The target was the bacterial GTP pyrophosphokinase rsh.

Target sequence: MNSLELRQLIKTLAFATQKHRHQRRKDIEASPYINHPITLVDILVNEGDITDPDTLIAALLHDTIEDTDATVEEIEAEFGQAIAEIVMEVTDDGNLPKLERKALQIKHAPALSYKAKLVKLADKIANLRDIDRSPPAGWTLQRSQAYFDWAKEVIDGLRGTHETLEAIFDQAYEKRPMG

Starting minibinder sequence: SSEAFEPLEILMKYMPLIDDKKEAEQIYELVKRIKKENKFTGSERKKIDNFLIELEDLIKEFQ

Modelled complex:
Amino acid sequence: MNSLELRQLIKTLAFATQKHRHQRRKDIEASPYINHPITLVDILVNEGDITDPDTLIAALLHDTIEDTDATVEEIEAEFGQAIAEIVMEVTDDGNLPKLERKALQIKHAPALSYKAKLVKLADKIANLRDIDRSPPAGWTLQRSQAYFDWAKEVIDGLRGTHETLEAIFDQAYEKRPMG
Amino acid sequence: SSEAFEPLEILMKYMPLIDDKKEAEQIYELVKRIKKENKFTGSERKKIDNFLIELEDLIKEFQ
Repeated sequence: MNSLELRQLIKTLAFATQKHRHQRRKDIEASPYINHPITLVDILVNEGDITDPDTLIAALLHDTIEDTDATVEEIEAEFGQAIAEIVMEVTDDGNLPKLERKALQIKHAPALSYKAKLVKLADKIANLRDIDRSPPAGWTLQRSQAYFDWAKEVIDGLRGTHETLEAIFDQAYEKRPMG
Repeated sequence: SSEAFEPLEILMKYMPLIDDKKEAEQIYELVKRIKKENKFTGSERKKIDNFLIELEDLIKEFQ
């Protein structure tokens, strides 16, 4: 990674931190939401050997349109068309019920771009690990099991993308609660 | 099976992921619309009707 790419990555982190400044994780500590996009980049770089700047920047931005006042036009202006397209591929339609959005993630997974598939892999790995380590308050066994099963169905649509990250997902999936 | 039934099967399978009453009501209305706008087999309609009953019960639970 060259100096320009490092500066761009740090600029992106600052942007995402500001956008998510009032958002918290669902864990018991209500940690800052920015920890989730950072975890995606950590997985991509340190576990998956992914150093492509567009993929890492898209991972940092992946929830900004969905969860904040950020728009695709703002992302394109700040980060360019290629990054905006990846972010849009992994952004659910906020006008739909959450369950319908999850159903569409399954349907659309095979048609995602390579870089969007990498972001999606990292996201599901991070989320399964978080649920295993610190289940959200009020989740039943059935809800945790359904989330793991849904995540696996999404990832099964991505198979053939990245052998190492797919194996890491499978290891995270082995922690599916059994009762 | 019909092209319209497969998305409903996904919603049925992942019903435990519904977060609140508002979402349950939105899914209920979505399923009713899909049932009305499409043709289903007798077996498919029975599964859809059972799902609508389950959603009604879930909506009541969310008070």

All structures and effects on binding described here were computed, not measured.

The first design, R45→K, left predicted binding unchanged from the starting sequence, which served as the baseline. Position 45 lay on the binder's third helix, where neither arginine nor lysine kept up any contact with the target. The replacement conserved the positive charge and was not carried forward.

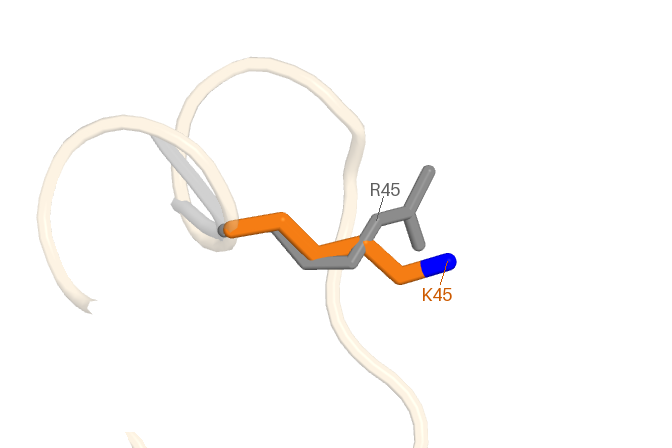
R45→K, with the old side chain in gray and the new one in orange; target residues, blue in close-ups, are too distant to appear here. In every panel, a dashed line is a polar contact in that particular model; the description keeps to bonds found in a majority of the models.

K47→M, also on the third helix, scored level with the baseline and was set aside. It traded a charged side chain for a hydrophobic one, but neither engaged the target in a lasting way, which probably explains the indifference.

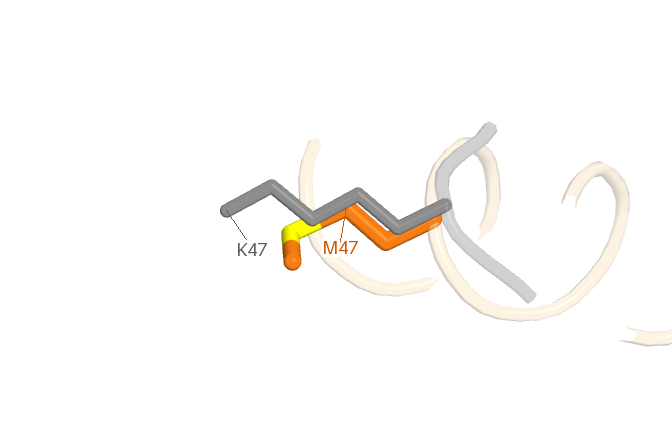
K47→M on the binder, with no target residue near enough to draw.

With L17→F, on the first helix, the design became a far poorer predicted binder. The leucine had nestled among the target's K102, R143, A146, Y147 and W150, where aromatic rings, a methyl group and the carbon stems of basic side chains offered a largely nonpolar surface. The variant could not be placed on the target with confidence. A larger, rigid ring may not have fitted the space, and leucine stayed.

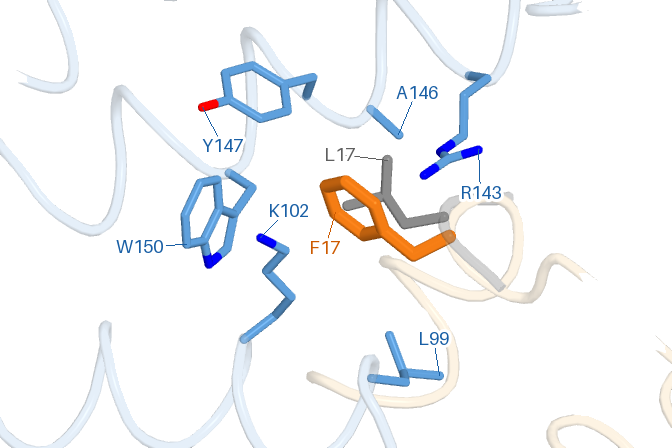
L17→F among target residues L99, K102, R143, A146, Y147 and W150.

T41→S made no appreciable difference to predicted binding. The replacement kept a hydroxyl and removed a methyl group in a binder loop that had no persistent contact with the target before or after. The baseline kept its threonine.

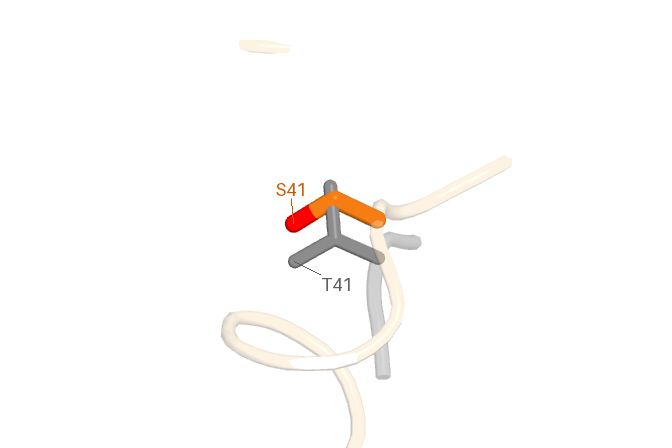
T41→S in a binder loop, with no target residue within drawing range.

L17→Q was predicted to bind much more weakly and was dropped. No reliable bound arrangement emerged for it. Glutamine is fairly close to leucine in size, so bulk alone was an unlikely cause; more plausibly, its polar amide was ill suited to burial beside the target's A146, Y147 and W150. Together with the phenylalanine result, this suggested a site sensitive to both shape and hydrophobicity.

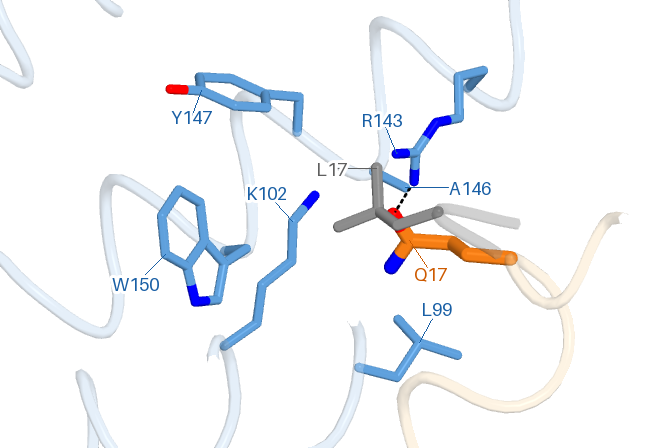
L17→Q, shown with the target's L99, K102, R143, A146, Y147 and W150.

L17→Y scored far below the baseline, and its position on the target was likewise uncertain. Tyrosine combines the bulk of a ring with a polar hydroxyl, so it may have suffered from both of the earlier problems. All three replacements pointed to a preference for a compact aliphatic side chain, and the binder's L17 was retained.

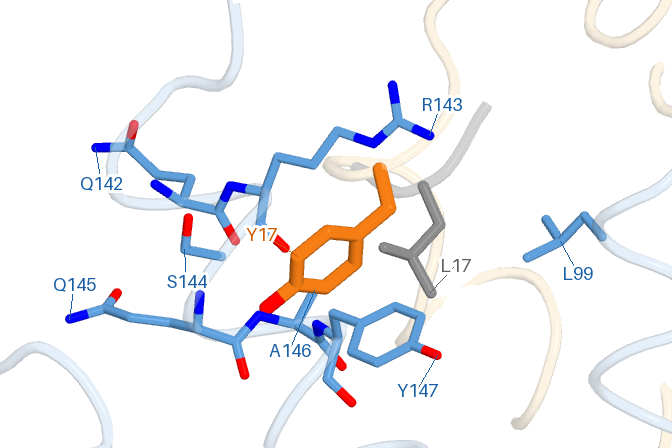
L17→Y, laid onto the baseline's pose, near target residues including L99, Q142, R143, A146 and Y147.

Predicted binding was sharply reduced by L11→P, in the first helix. Leucine had rested against the target's L99, which proline only grazed. Contacts also disappeared between binder Y14 and target I106, binder I27 and target P97, and binder L30 and target E100. New ones did not compensate: the binder's Y14 and P16 leaned on the target's E153 and Q142, respectively, and binder I18 made a backbone hydrogen bond to target R143. Since proline lacks the amide hydrogen that a helix relies on, it may have distorted the binder as well as removing a hydrophobic contact. It was not kept.

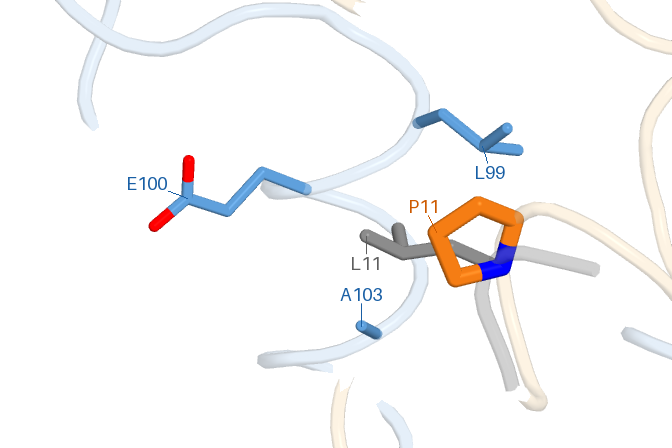
L11→P beside the target's L99, E100 and A103.

E23→D, on the second helix, was computed to be about neutral. Glutamate had lain against the target's K98 and hydrogen-bonded to the backbone of K98 and L99. The shorter aspartate still touched K98 but made neither bond. Binder D19 also lost its salt bridge to target K98, while binder Y14 gave up packing with target A146 and gained it with E153. Those backbone hydrogen bonds therefore seemed dispensable, at least with the negative charge preserved. The baseline stayed as it was.

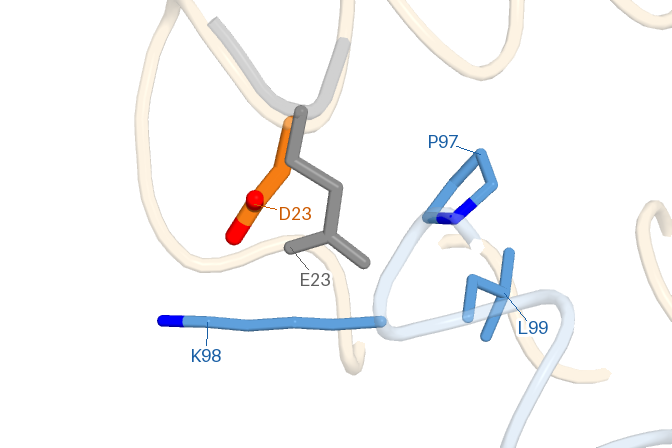
E23→D next to target residues P97, K98 and L99.

D19→E, in the loop between the first two helices, gave a better predicted binder. Aspartate had already formed salt bridges with the target's K98 and R143. Glutamate preserved both and also settled against K98. Its extra methylene probably supplied the reach to add that packing while still pairing with the two positive charges. This design became the new baseline.

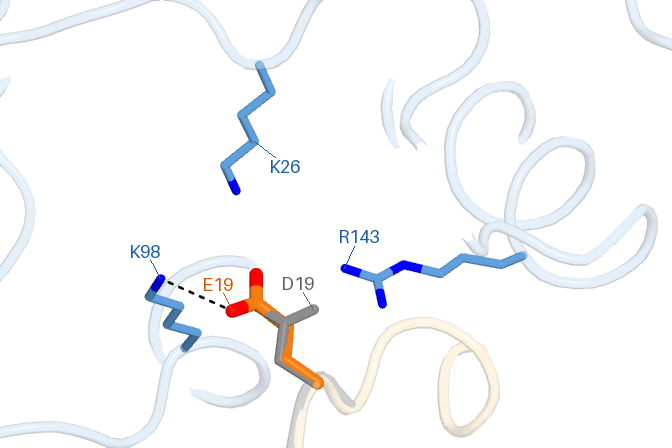
D19→E with the target's K26, K98 and R143.

Made on that baseline, Y14→Q was computed to be strongly unfavorable. From the first helix, tyrosine had packed against the target's I106, A146, D149 and W150, while hydrogen-bonding to E153 and the backbone of D149. The glutamine variant yielded no trustworthy model of the complex. An amide can form hydrogen bonds but cannot offer a broad aromatic face, a likely reason for the loss, although this design did not separate the ring's role from the hydroxyl's. Tyrosine remained.

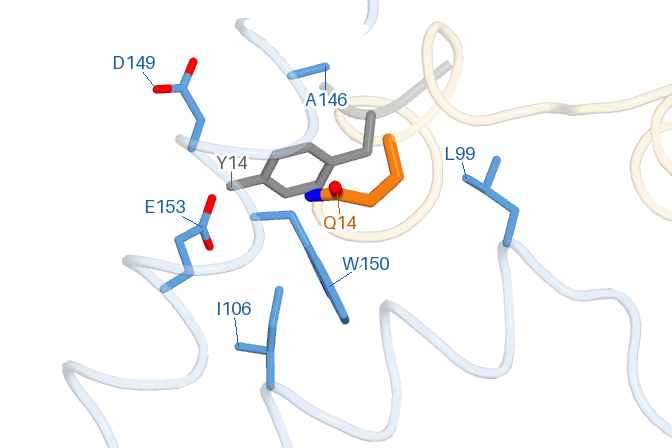
Y14→Q amid target residues L99, I106, A146, D149, W150 and E153.

Predicted binding was essentially unchanged after M15→A. Although it sat on the first helix right next to the binder's Y14, methionine only brushed the target's L99, and alanine did the same. The long side chain apparently added little to the interface, but trimming it brought no benefit and was not adopted.

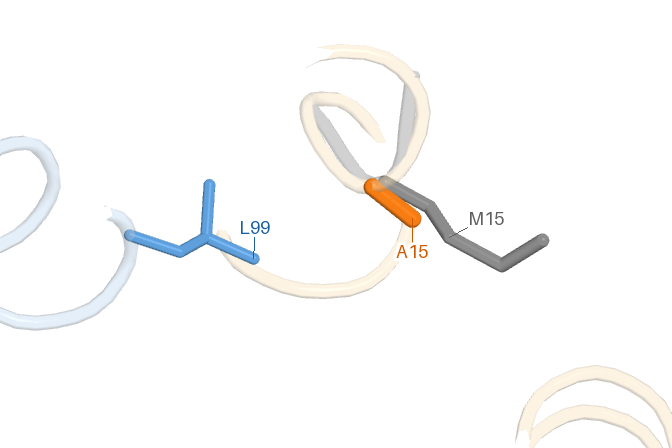
M15→A near the target's L99.

I10→L scored on a par with the baseline. At this first-helix position, isoleucine and leucine both lay against the target's A103. The two are equal in size and differ in where they branch, a distinction this small nonpolar contact seemed not to register. Isoleucine was kept.

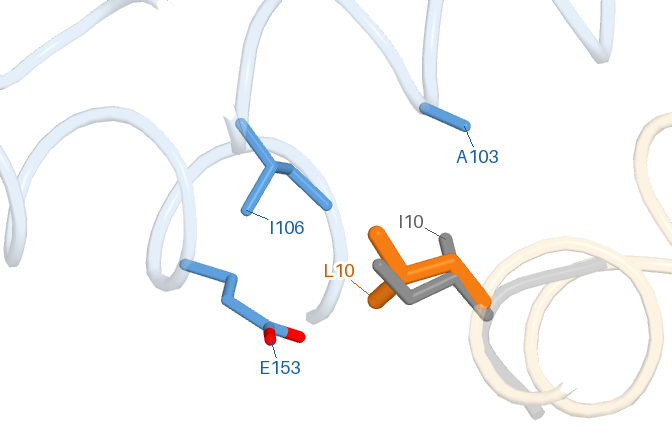
I10→L alongside target residues A103, I106 and E153.

The design carrying P7→M was predicted to bind much more tightly. Proline, early in the first helix, had made no stable contact with the target. Methionine reached the target's E100, A103 and L104, and the binder's I10 picked up a contact with target K107. A long, flexible hydrophobic side chain appeared to extend the interface along this target helix. Removing proline may also have steadied the binder's own helix, though that effect was not isolated. M7 joined E19 in the baseline.

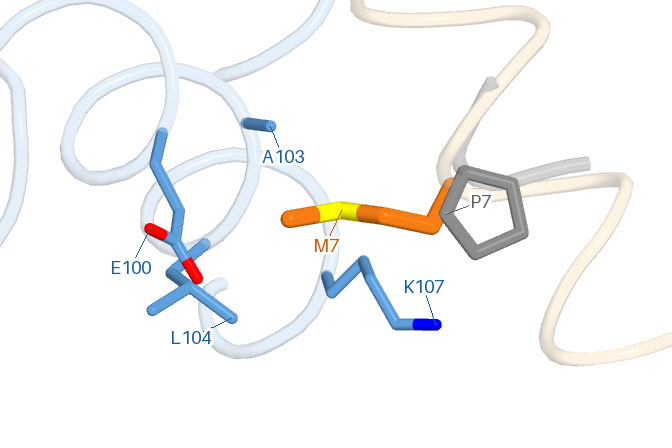
P7→M with target residues E100, A103, L104 and K107.

Against the updated baseline, E23→R reduced predicted binding and was rejected. Glutamate had packed against the target's K98 and hydrogen-bonded to the backbone of L99. Arginine maintained the packing, lost the bond and brought a positive charge close to that of K98. Contacts between binder E19 and target K98, and between binder I10 and target I106, vanished too. Because aspartate had earlier given up the backbone bonding without penalty, charge repulsion was the more convincing explanation.

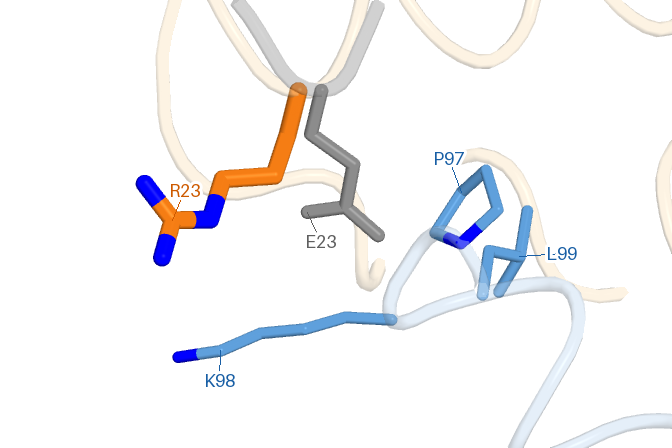
E23→R beside the target's P97, K98 and L99.

M7→F was neither a better nor a poorer predicted binder. Like methionine, phenylalanine covered the target's A103 and L104, but it touched K107 in place of E100. This patch seemed able to take either a flexible chain or an aromatic ring, in contrast to the site around the binder's L17. With nothing gained, the baseline kept methionine.

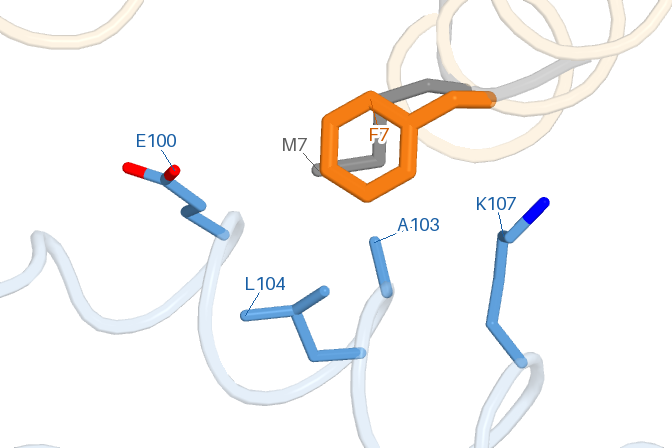
M7→F, shown with the target's E100, A103, L104 and K107.

I27→Y, on the second helix, scored far below the baseline. Isoleucine had sat against the target's P97 and L99. Tyrosine held those contacts and added hydrogen bonds to the backbone of target K98, L99 and E100. Elsewhere, however, binder I10 parted from target I106 and K107, and binder L17 lost target W150 while gaining L99. The larger side chain may have shifted the binder enough to unseat its first helix, at a cost that new local hydrogen bonds did not repay. Isoleucine stayed.

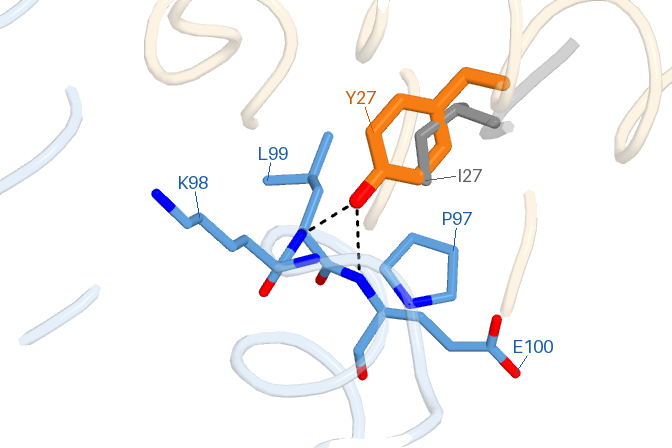
I27→Y next to target residues P97, K98, L99 and E100.

The best design overall was P7→M + D19→E, a far better predicted binder than the starting sequence, with a confidently modelled interface.

Final minibinder sequence: SSEAFEMLEILMKYMPLIEDKKEAEQIYELVKRIKKENKFTGSERKKIDNFLIELEDLIKEFQ

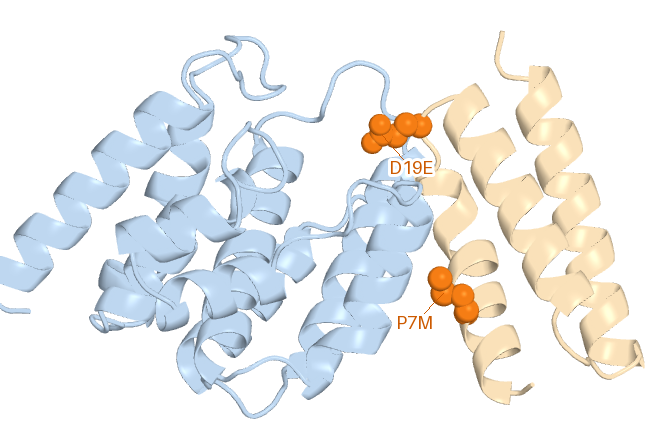
The whole final complex, with the target in pale blue, the binder in pale orange and the side chains from P7→M + D19→E as orange spheres.

Taken together, the predictions favored a binder anchored by Y14 and L17 on its first helix. Position 14 was best served by tyrosine, which combined aromatic packing near the target's I106 and W150 with hydrogen bonds to E153 and the D149 backbone. Position 17 called for leucine among the target's K102, R143, A146, Y147 and W150. A sizeable hydrophobic residue at binder position 7, methionine or phenylalanine, extended the interface over target A103 and L104, while position 10 accepted isoleucine or leucine. The binder's L11 and I27 provided aliphatic cover for target L99.

Around the target's K98 and R143, the predictions favored acidic side chains: glutamate over aspartate at binder position 19, and either one at 23. The salt bridge from binder K13 to target E153 was present in the final model but went untested, as did the packing by the binder's P16, I18, Q26 and L30. The replacements tried at binder positions 15, 41, 45 and 47 offered nothing. The choices to avoid in the binder, as computed, were an aromatic or polar residue at 17, glutamine at 14, proline at 11, a positive charge at 23 and a bulky tyrosine at 27.